Designing an antibody against Rpl7ae

The surface this binder covers on Rpl7ae, a protein from Enterocytozoonidae, is a patchwork of helices, strands and loops, with charged, polar and hydrophobic residues side by side. The binder is an antibody Fv, made of a heavy and a light variable domain.

Target sequence: MEQREILSEKKSAVLFKLIGEYHNSKNIKKGINETIKAIKDGSALCVVLANDSVPMCLTDSITLLCEQQGTSYVYVQSKDSLGKACKLPLDTISVAIVEKKNEDNTRLNKDFSEFL

Starting design: VH: QVQLQESGPGLVKPSETLSLTCTVSGGSIFGPNVELGWIRQPPGKGLEWIGSINRYGSTTYNPSLKSRVTISVDTSKNQFSLKMNSMTAADTAVYYCARGLVGIMGGVPGRRLNFFDYWGQGTLVTVSS VL: QSALTQPPSVSGAPGQRVAISCTGSSAIIDDDNGVHWYQQLPRTAPKLLIYGNKKRRSGVPDRFSGSQSGTSASLVITGLQPEDEADYFCQSADDSDDTLVFGTGTKVTVL

Predicted starting complex, target first:
Amino acid sequence: MEQREILSEKKSAVLFKLIGEYHNSKNIKKGINETIKAIKDGSALCVVLANDSVPMCLTDSITLLCEQQGTSYVYVQSKDSLGKACKLPLDTISVAIVEKKNEDNTRLNKDFSEFL
Amino acid sequence: QVQLQESGPGLVKPSETLSLTCTVSGGSIFGPNVELGWIRQPPGKGLEWIGSINRYGSTTYNPSLKSRVTISVDTSKNQFSLKMNSMTAADTAVYYCARGLVGIMGGVPGRRLNFFDYWGQGTLVTVSS
Amino acid sequence: QSALTQPPSVSGAPGQRVAISCTGSSAIIDDDNGVHWYQQLPRTAPKLLIYGNKKRRSGVPDRFSGSQSGTSASLVITGLQPEDEADYFCQSADDSDDTLVFGTGTKVTVL
């Protein structure tokens, strides 16, 4: 079984701040179905997954799709923290950071590339 | 799954232009973290990166080849192409197209990733008079 | 000459451990540049094994592992098997000009 590499607490905090900004600019898709759609249509820049989500096969199917489509993904520790970052009242197990169609995404791509 | 296939001539005369096309199936070349590359390998020798292109048409090239290489992408056909001018016998090699990723897969923190996870089978291009 | 240097060959008996080094400058191998490893079986295309220094691609056996320290990276094969006989290449980026560099290649022979 492959061991998941979870973002450090420091990097997670930076990512959650970025997620809040991208939520305000409508560069976020939330939940499994929206994440899968964003991966398939090529708009997902990065997928953020909660490591404490169960059953694990839910996130495993997303990561397999990411590897096939060439979409970056990271794990954060807690679905509670991810939900809070997305301004949701409930836990969130997956979030996609997305490009907007027919708009300039150069800064979004640069910002996220530098975070990595 | 993702498959790449090179097509083009196997024989090129000296001073002529090589033109190769790579067709990608089983996956999109439109992903924001995808870079598409051309790599060559002279018979019995190592791998040499020629250049890469992303879905927006932004290119990077091996500086030793840059003056005579053009890489282009056709997103409507899920294809990308290599043109190399002024071919010589030293350019005889197997030419590979490859899909590369520049992002992060599974939380590899702080690493700049630029690797090729899917390769075509390669096509031998011989430069001979 | 390639900026990433590997030994031309290494060998081992079945079951043994072999290690392949990949050495470059700090512009090519450092904490921020990932080193990637490819296996090339005879007359086939390269196949990605390891990316980001140590991450195994899905389906790659546990006996393959990677590491990086300073300006050097290493691919280790434990429990060497006959099918591991191949050429192995490291690859990274050159930070000075954002280009990609492949190592000189190592032939692994299984005795």

All structures and changes in binding described here are computed predictions, unconfirmed by measurement. Residues are numbered sequentially along each chain. Each mutant is made from, and compared with, the baseline, meaning the best design so far.

What happens on swapping heavy Arg55 to His and light Arg56 to Ile? Prediction: expected affinity is about the same. The swaps lie in CDR-H2 and CDR-L2. Neither the starting design nor this mutant can be placed reliably on the target, so there are no contacts to compare, and the start remains the baseline.

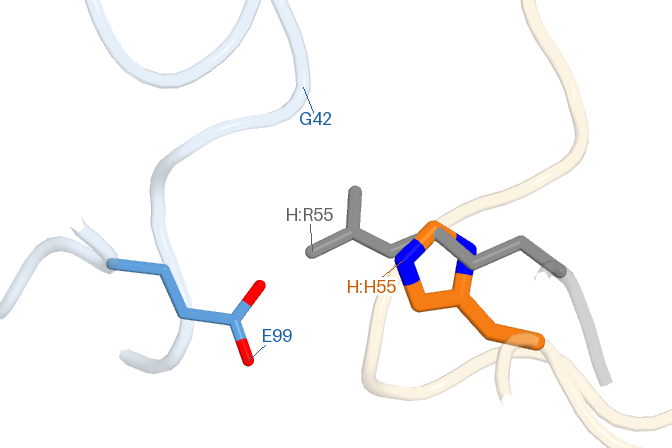
Heavy Arg55 to His near target Gly42 and Glu99, with the old side chain gray, the new one orange and target residues blue. Here and below, any dashes link polar atoms that lie close in one sampled model; the description keeps to bonds found in a majority of the models.

What about heavy Leu36 to Trp with heavy Met105 to Phe? Prediction: the modelled interface improves, and this becomes the baseline. The antibody now takes a defined position, with heavy Phe105 in CDR-H3 resting against target Gly70, Thr71 and Tyr73. A flat ring plausibly suits the backbone exposed at a glycine. Heavy Trp36 in CDR-H1 makes no lasting contact but could shape the loops, so neither swap can take sole credit.

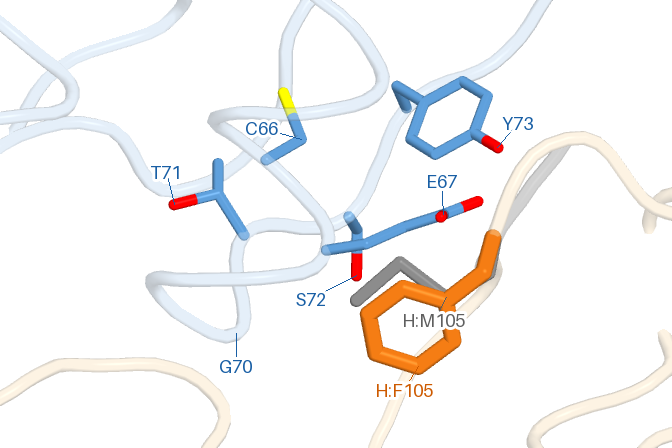
Heavy Met105 to Phe beside target Gly70, Thr71 and Tyr73.

How does heavy Pro109 to Ser fare? Prediction: it is expected to enhance affinity greatly, and it is kept. The CDR-H3 proline lay against target Leu7 and Lys11, whereas serine hydrogen-bonds to that lysine through its backbone. Heavy Val108 gains packing and a backbone pairing with target Ser8, and heavy Ile104 reaches target Phe112, though heavy Phe105 leaves target Thr71. Proline restricts the backbone and lacks an amide hydrogen, so removing it may let the loop settle more favorably.

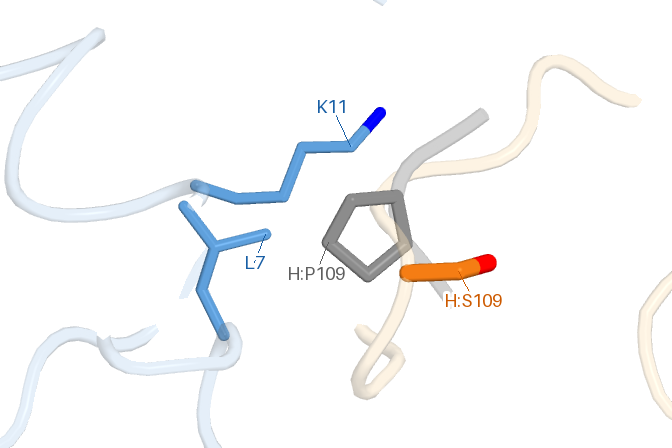
Heavy Pro109 to Ser with target Leu7 and Lys11.

What follows from heavy Ser28 to Ile, Gly31 to Asn and Leu113 to Arg together? Prediction: the set is expected to help, and all three enter the baseline. None of the old residues held a steady contact. In CDR-H1, heavy Asn31 now hydrogen-bonds to the backbone of target Gln69 and Gly70, a natural role for an amide, while heavy Ile28 grazes target Lys40, Asp41 and Gly42. Heavy Arg113 in CDR-H3 finds no partner.

The antibody also shifts. Heavy Gly26 bonds to target Gln69, heavy Asn33 meets target Ser72 and heavy Phe105 regains target Thr71, while CDR-H3 gives up some contacts, including the backbone pairing with target Ser8. The gain may come from engaging CDR-H1, but no swap is isolated.

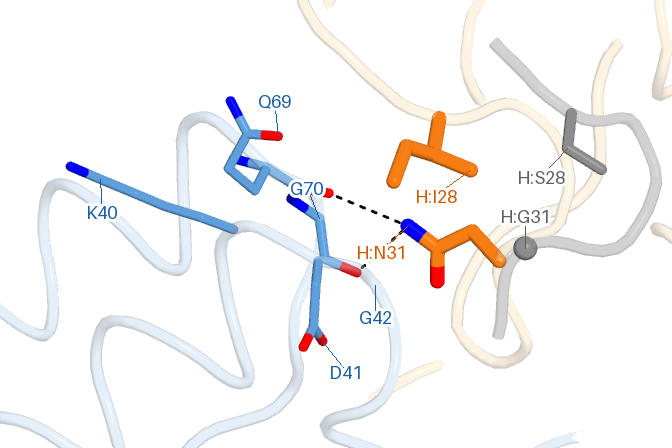
Heavy Gly31 to Asn and Ser28 to Ile with target Lys40, Asp41, Gly42, Gln69 and Gly70.

What if heavy Ile29 goes to Leu and heavy Ile104 to Thr? Prediction: the modelled interface deteriorates sharply, so the baseline stands. Heavy Ile104 in CDR-H3 bonds through its backbone to target Ser72 and Tyr73, and lays its side chain against target Val74 and Leu116. Threonine keeps the bonds but loses the valine, and its hydroxyl may suit this greasy patch poorly. Heavy Gly26 also lets go of target Gln69, and heavy Phe105 of target Glu67. Heavy position 29 has no steady contact either way, though it could act indirectly.

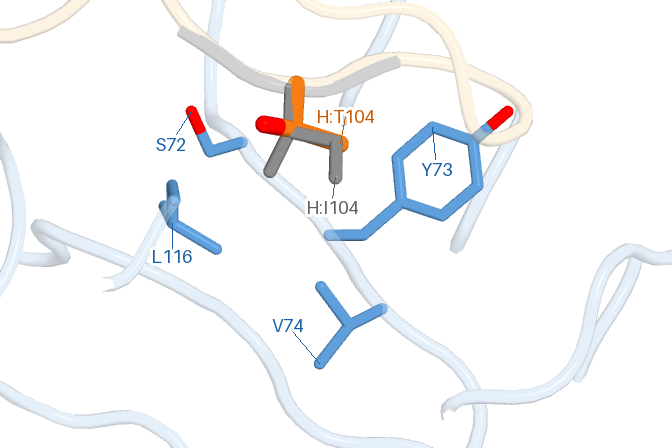
Heavy Ile104 to Thr with target Ser72, Tyr73, Val74 and Leu116.

How do heavy Asn33 to Leu and Asp117 to Pro affect things? Prediction: they are expected to reduce affinity greatly, and both are dropped. Heavy Asn33 hydrogen-bonds to target Ser72 and the backbone of target Leu45, which a leucine side chain cannot do. Leucine instead meets target Cys46, Phe112, Ser113 and Leu116 as the antibody shifts, and the bonds from heavy Gly26 and Asn31 disappear. Proline removes a faint contact with target Glu67 and may also strain CDR-H3.

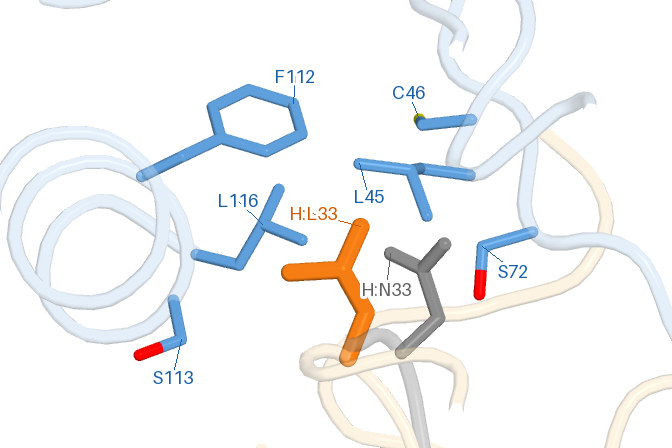
Heavy Asn33 to Leu, with the old binder laid onto the new pose, near target Leu45, Cys46, Ser72, Phe112, Ser113 and Leu116.

And heavy Gly26 to Asn alone? Prediction: the modelled interface holds about level, and the swap is not kept. The backbone bond to target Gln69 fades to a slight touch, while heavy Gln1 comes against target Gln68, perhaps compensating.

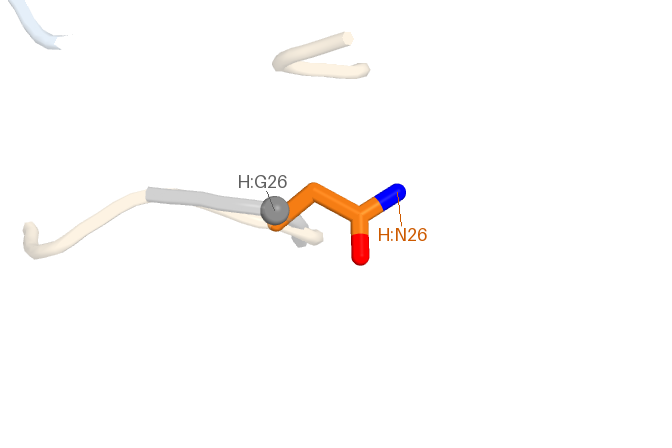
Heavy Gly26 to Asn, with no target residue close enough to draw.

What does heavy Gly26 to Asn do alongside heavy Ile104 to Thr? Prediction: the pair is expected to hurt, leaving the baseline in place. The bond to target Gln69 fades again. Threonine retains its backbone bonds and target Val74 but loses target Leu116, and heavy Phe105 parts from target Glu67. Since the asparagine alone was neutral, threonine is the likely cause.

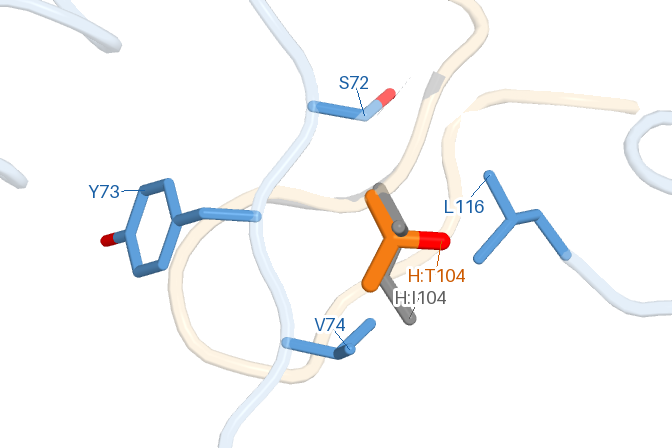
Heavy Ile104 to Thr beside target Ser72, Tyr73, Val74 and Leu116.

What about heavy Ile104 to Thr with heavy Phe116 to Leu and light Ala93 to Tyr? Prediction: this mutant is expected to reduce affinity and is set aside. Threonine trades packing against target Leu116 for a hydrogen bond to its backbone, and heavy Val2 reaches target Gln68. The other swaps, in CDR-H3 and CDR-L3, have no steady contact before or after. An added hydrogen bond need not repay the cost of taking a polar group out of water.

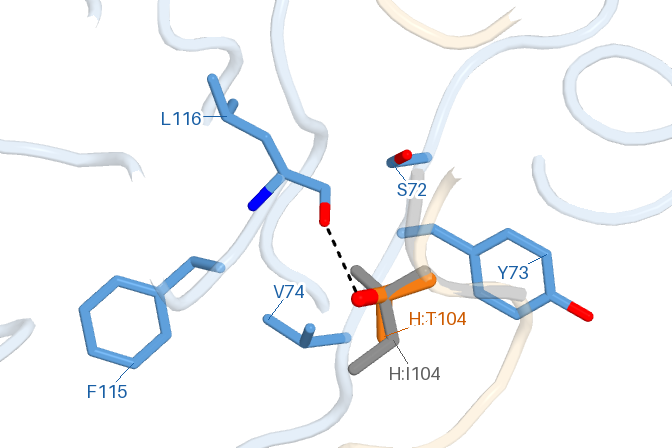
Heavy Ile104 to Thr near target Val74, Phe115 and Leu116.

How does the trio of heavy Gly26 to Asn, heavy Ile104 to Thr and light Asp31 to Glu fare? Prediction: it is expected to hurt badly, and the baseline stays. The bond to target Gln69 fades, yet threonine keeps all of isoleucine's partners, and light position 31 in CDR-L1 has no stable contact in either form. The contacts do not explain so large a drop.

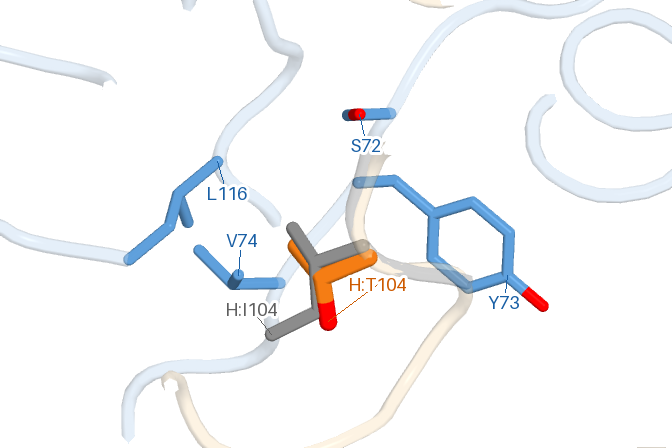
Heavy Ile104 to Thr among target Ser72, Tyr73, Val74 and Leu116.

What comes of heavy Val34 to Ile? Prediction: little change in affinity is expected, so valine stays. The longer CDR-H1 side chain sits more fully against target Gly70, and heavy Gln1 and Val2 pick up target Gln68. These extra contacts apparently add little.

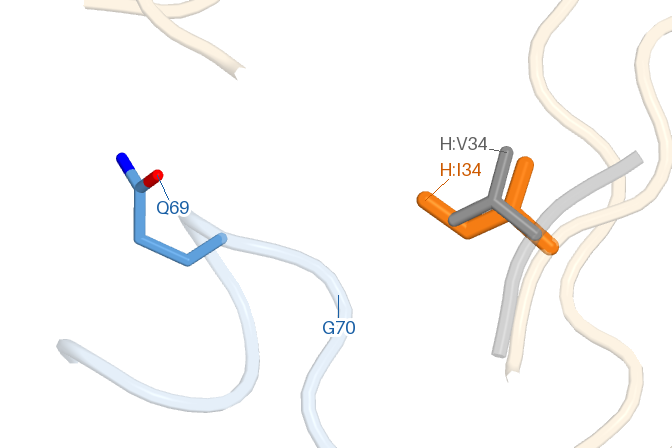
Heavy Val34 to Ile with target Gln69 and Gly70.

What happens with heavy Ile104 to Val? Prediction: the modelled interface is about as good, and the baseline is unchanged. Valine keeps the backbone bonds and target Leu116 while losing target Val74. It has nearly the shape of threonine, which suggests that the threonine mutants suffer more from polarity than from smaller size.

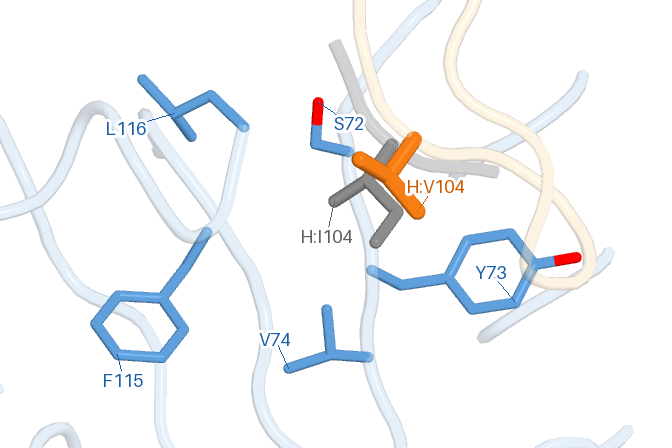
Heavy Ile104 to Val near target Tyr73, Val74 and Leu116.

What is the effect of heavy Ile28 to Phe, Phe105 to His and Arg111 to Glu? Prediction: the modelled interface deteriorates, and none is retained. Heavy Phe28 lies more firmly against target Asp41 and Gly42, but the smaller, more polar histidine loses target Glu67 and Ser72. In CDR-H3, glutamate cannot donate the hydrogen bond that arginine made to the backbone of target Ser113. Either loss could matter.

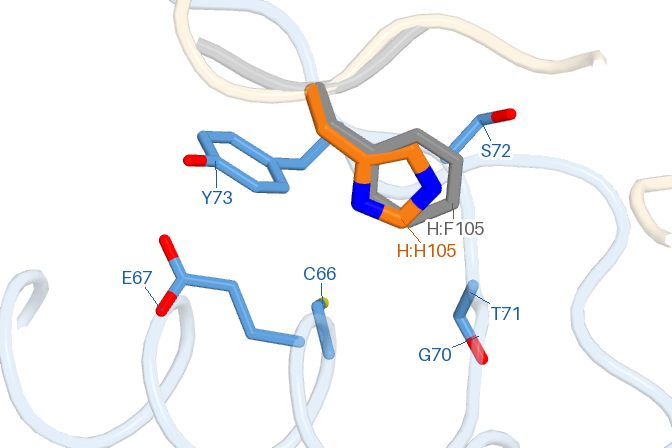
Heavy Phe105 to His beside target Glu67, Gly70, Thr71, Ser72 and Tyr73.

How about heavy Ile29 to Leu, heavy Glu35 to Ser and light Lys54 to Ser? Prediction: they are expected to reduce affinity steeply and are discarded. None of these CDR-H1 and CDR-L2 positions steadily touches the target. Even so, heavy Gly26, Asn31 and Phe105 lose contacts with target Gln69, Gly70 and Glu67, respectively, while heavy Tyr56 gains a bond to target Glu99. Both mutants carrying heavy Leu29 fall sharply, hinting that isoleucine supports the shape of CDR-H1.

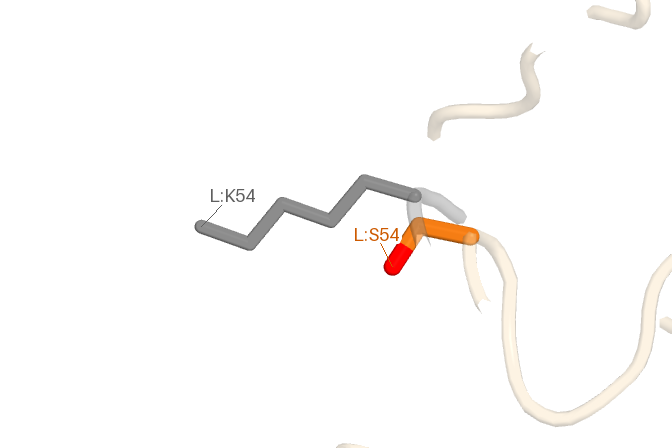
Light Lys54 to Ser, with no target residue near enough to show.

What does heavy Glu35 to Ser do by itself? Prediction: it is expected to neither help nor hurt, and is not adopted. Neither side chain engages the target. The preceding drop therefore probably stems from the other swaps or from the combination.

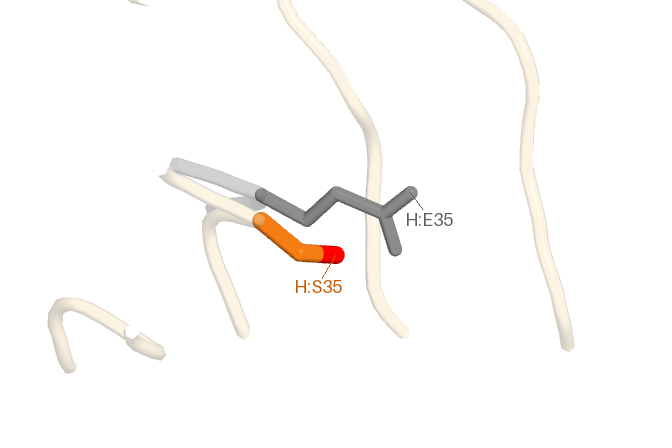
Heavy Glu35 to Ser, with no target residue in drawing range.

What results from heavy Asn31 to Glu with Phe105 to Leu? Prediction: the pair is expected to hurt severely and is rejected. The antibody can no longer be placed reliably, so its new contacts are unknown. Glutamate lacks the amide that bonded to the backbone of target Gln69 and Gly70, and leucine lacks the ring that covered the adjoining surface. Either swap, or both, could be responsible.

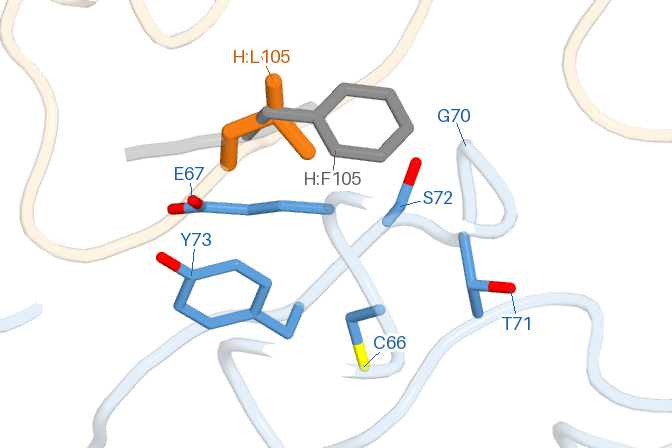
Heavy Phe105 to Leu near target Glu67, Gly70 and Tyr73.

What about heavy Gly106 to Leu? Prediction: the modelled interface deteriorates greatly, so glycine stays. This CDR-H3 residue exchanges its backbone hydrogen bond to target Tyr73 for packing against it. Heavy Val2 and Leu101 gain contacts, but heavy Arg55 loses its bond to target Asn109 and heavy Phe105 leaves target Glu67. The loop probably needs glycine's small size or flexibility.

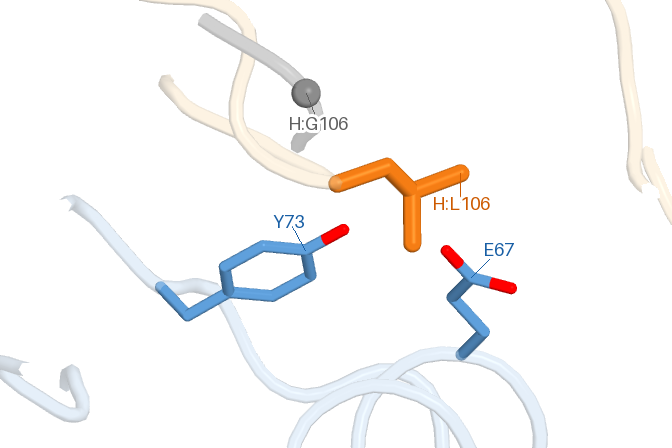
Heavy Gly106 to Leu with target Glu67 and Tyr73.

The best design overall carries heavy Ser28 to Ile, Gly31 to Asn, Leu36 to Trp, Met105 to Phe, Pro109 to Ser and Leu113 to Arg, with the light chain unchanged. Its interface is modelled with confidence, and it is predicted to bind far better than the start.

Final design: VH: QVQLQESGPGLVKPSETLSLTCTVSGGIIFNPNVEWGWIRQPPGKGLEWIGSINRYGSTTYNPSLKSRVTISVDTSKNQFSLKMNSMTAADTAVYYCARGLVGIFGGVSGRRRNFFDYWGQGTLVTVSS VL: QSALTQPPSVSGAPGQRVAISCTGSSAIIDDDNGVHWYQQLPRTAPKLLIYGNKKRRSGVPDRFSGSQSGTSASLVITGLQPEDEADYFCQSADDSDDTLVFGTGTKVTVL

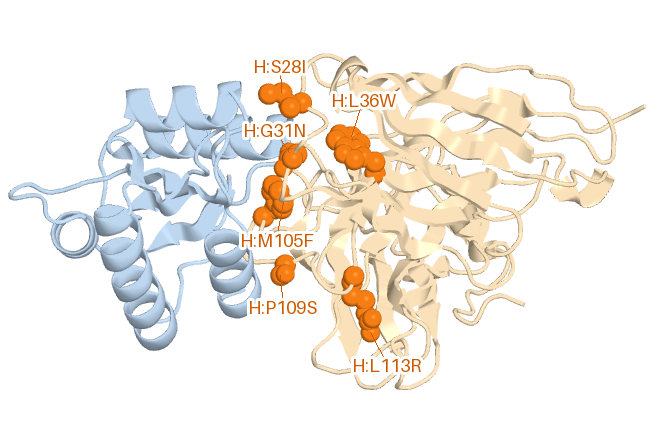
The whole final complex, with the target pale blue, the binder pale orange and side chains that differ from the start as orange spheres.

The predictions favor a binder that grips target Glu67 through Val74, with many of its hydrogen bonds involving backbone. In CDR-H3, that means a nonpolar isoleucine or valine at heavy 104, a phenylalanine ring at heavy 105, glycine at heavy 106 and serine rather than proline at heavy 109. In CDR-H1, they favor the amides of heavy Asn31 and Asn33. Around this core, heavy Arg55 forms a salt bridge with target Glu99, heavy Arg99 and Arg111 and light Lys55 bond to target backbone, and light Ser58 bonds to target Glu67.

The clearest thing to avoid is bulk at heavy 106. Combined swaps also argue, less directly, against polarity at heavy 104, replacing heavy Phe105 or either asparagine, and disturbing heavy Ile29. Added contacts at the rim bring no predicted gain on their own.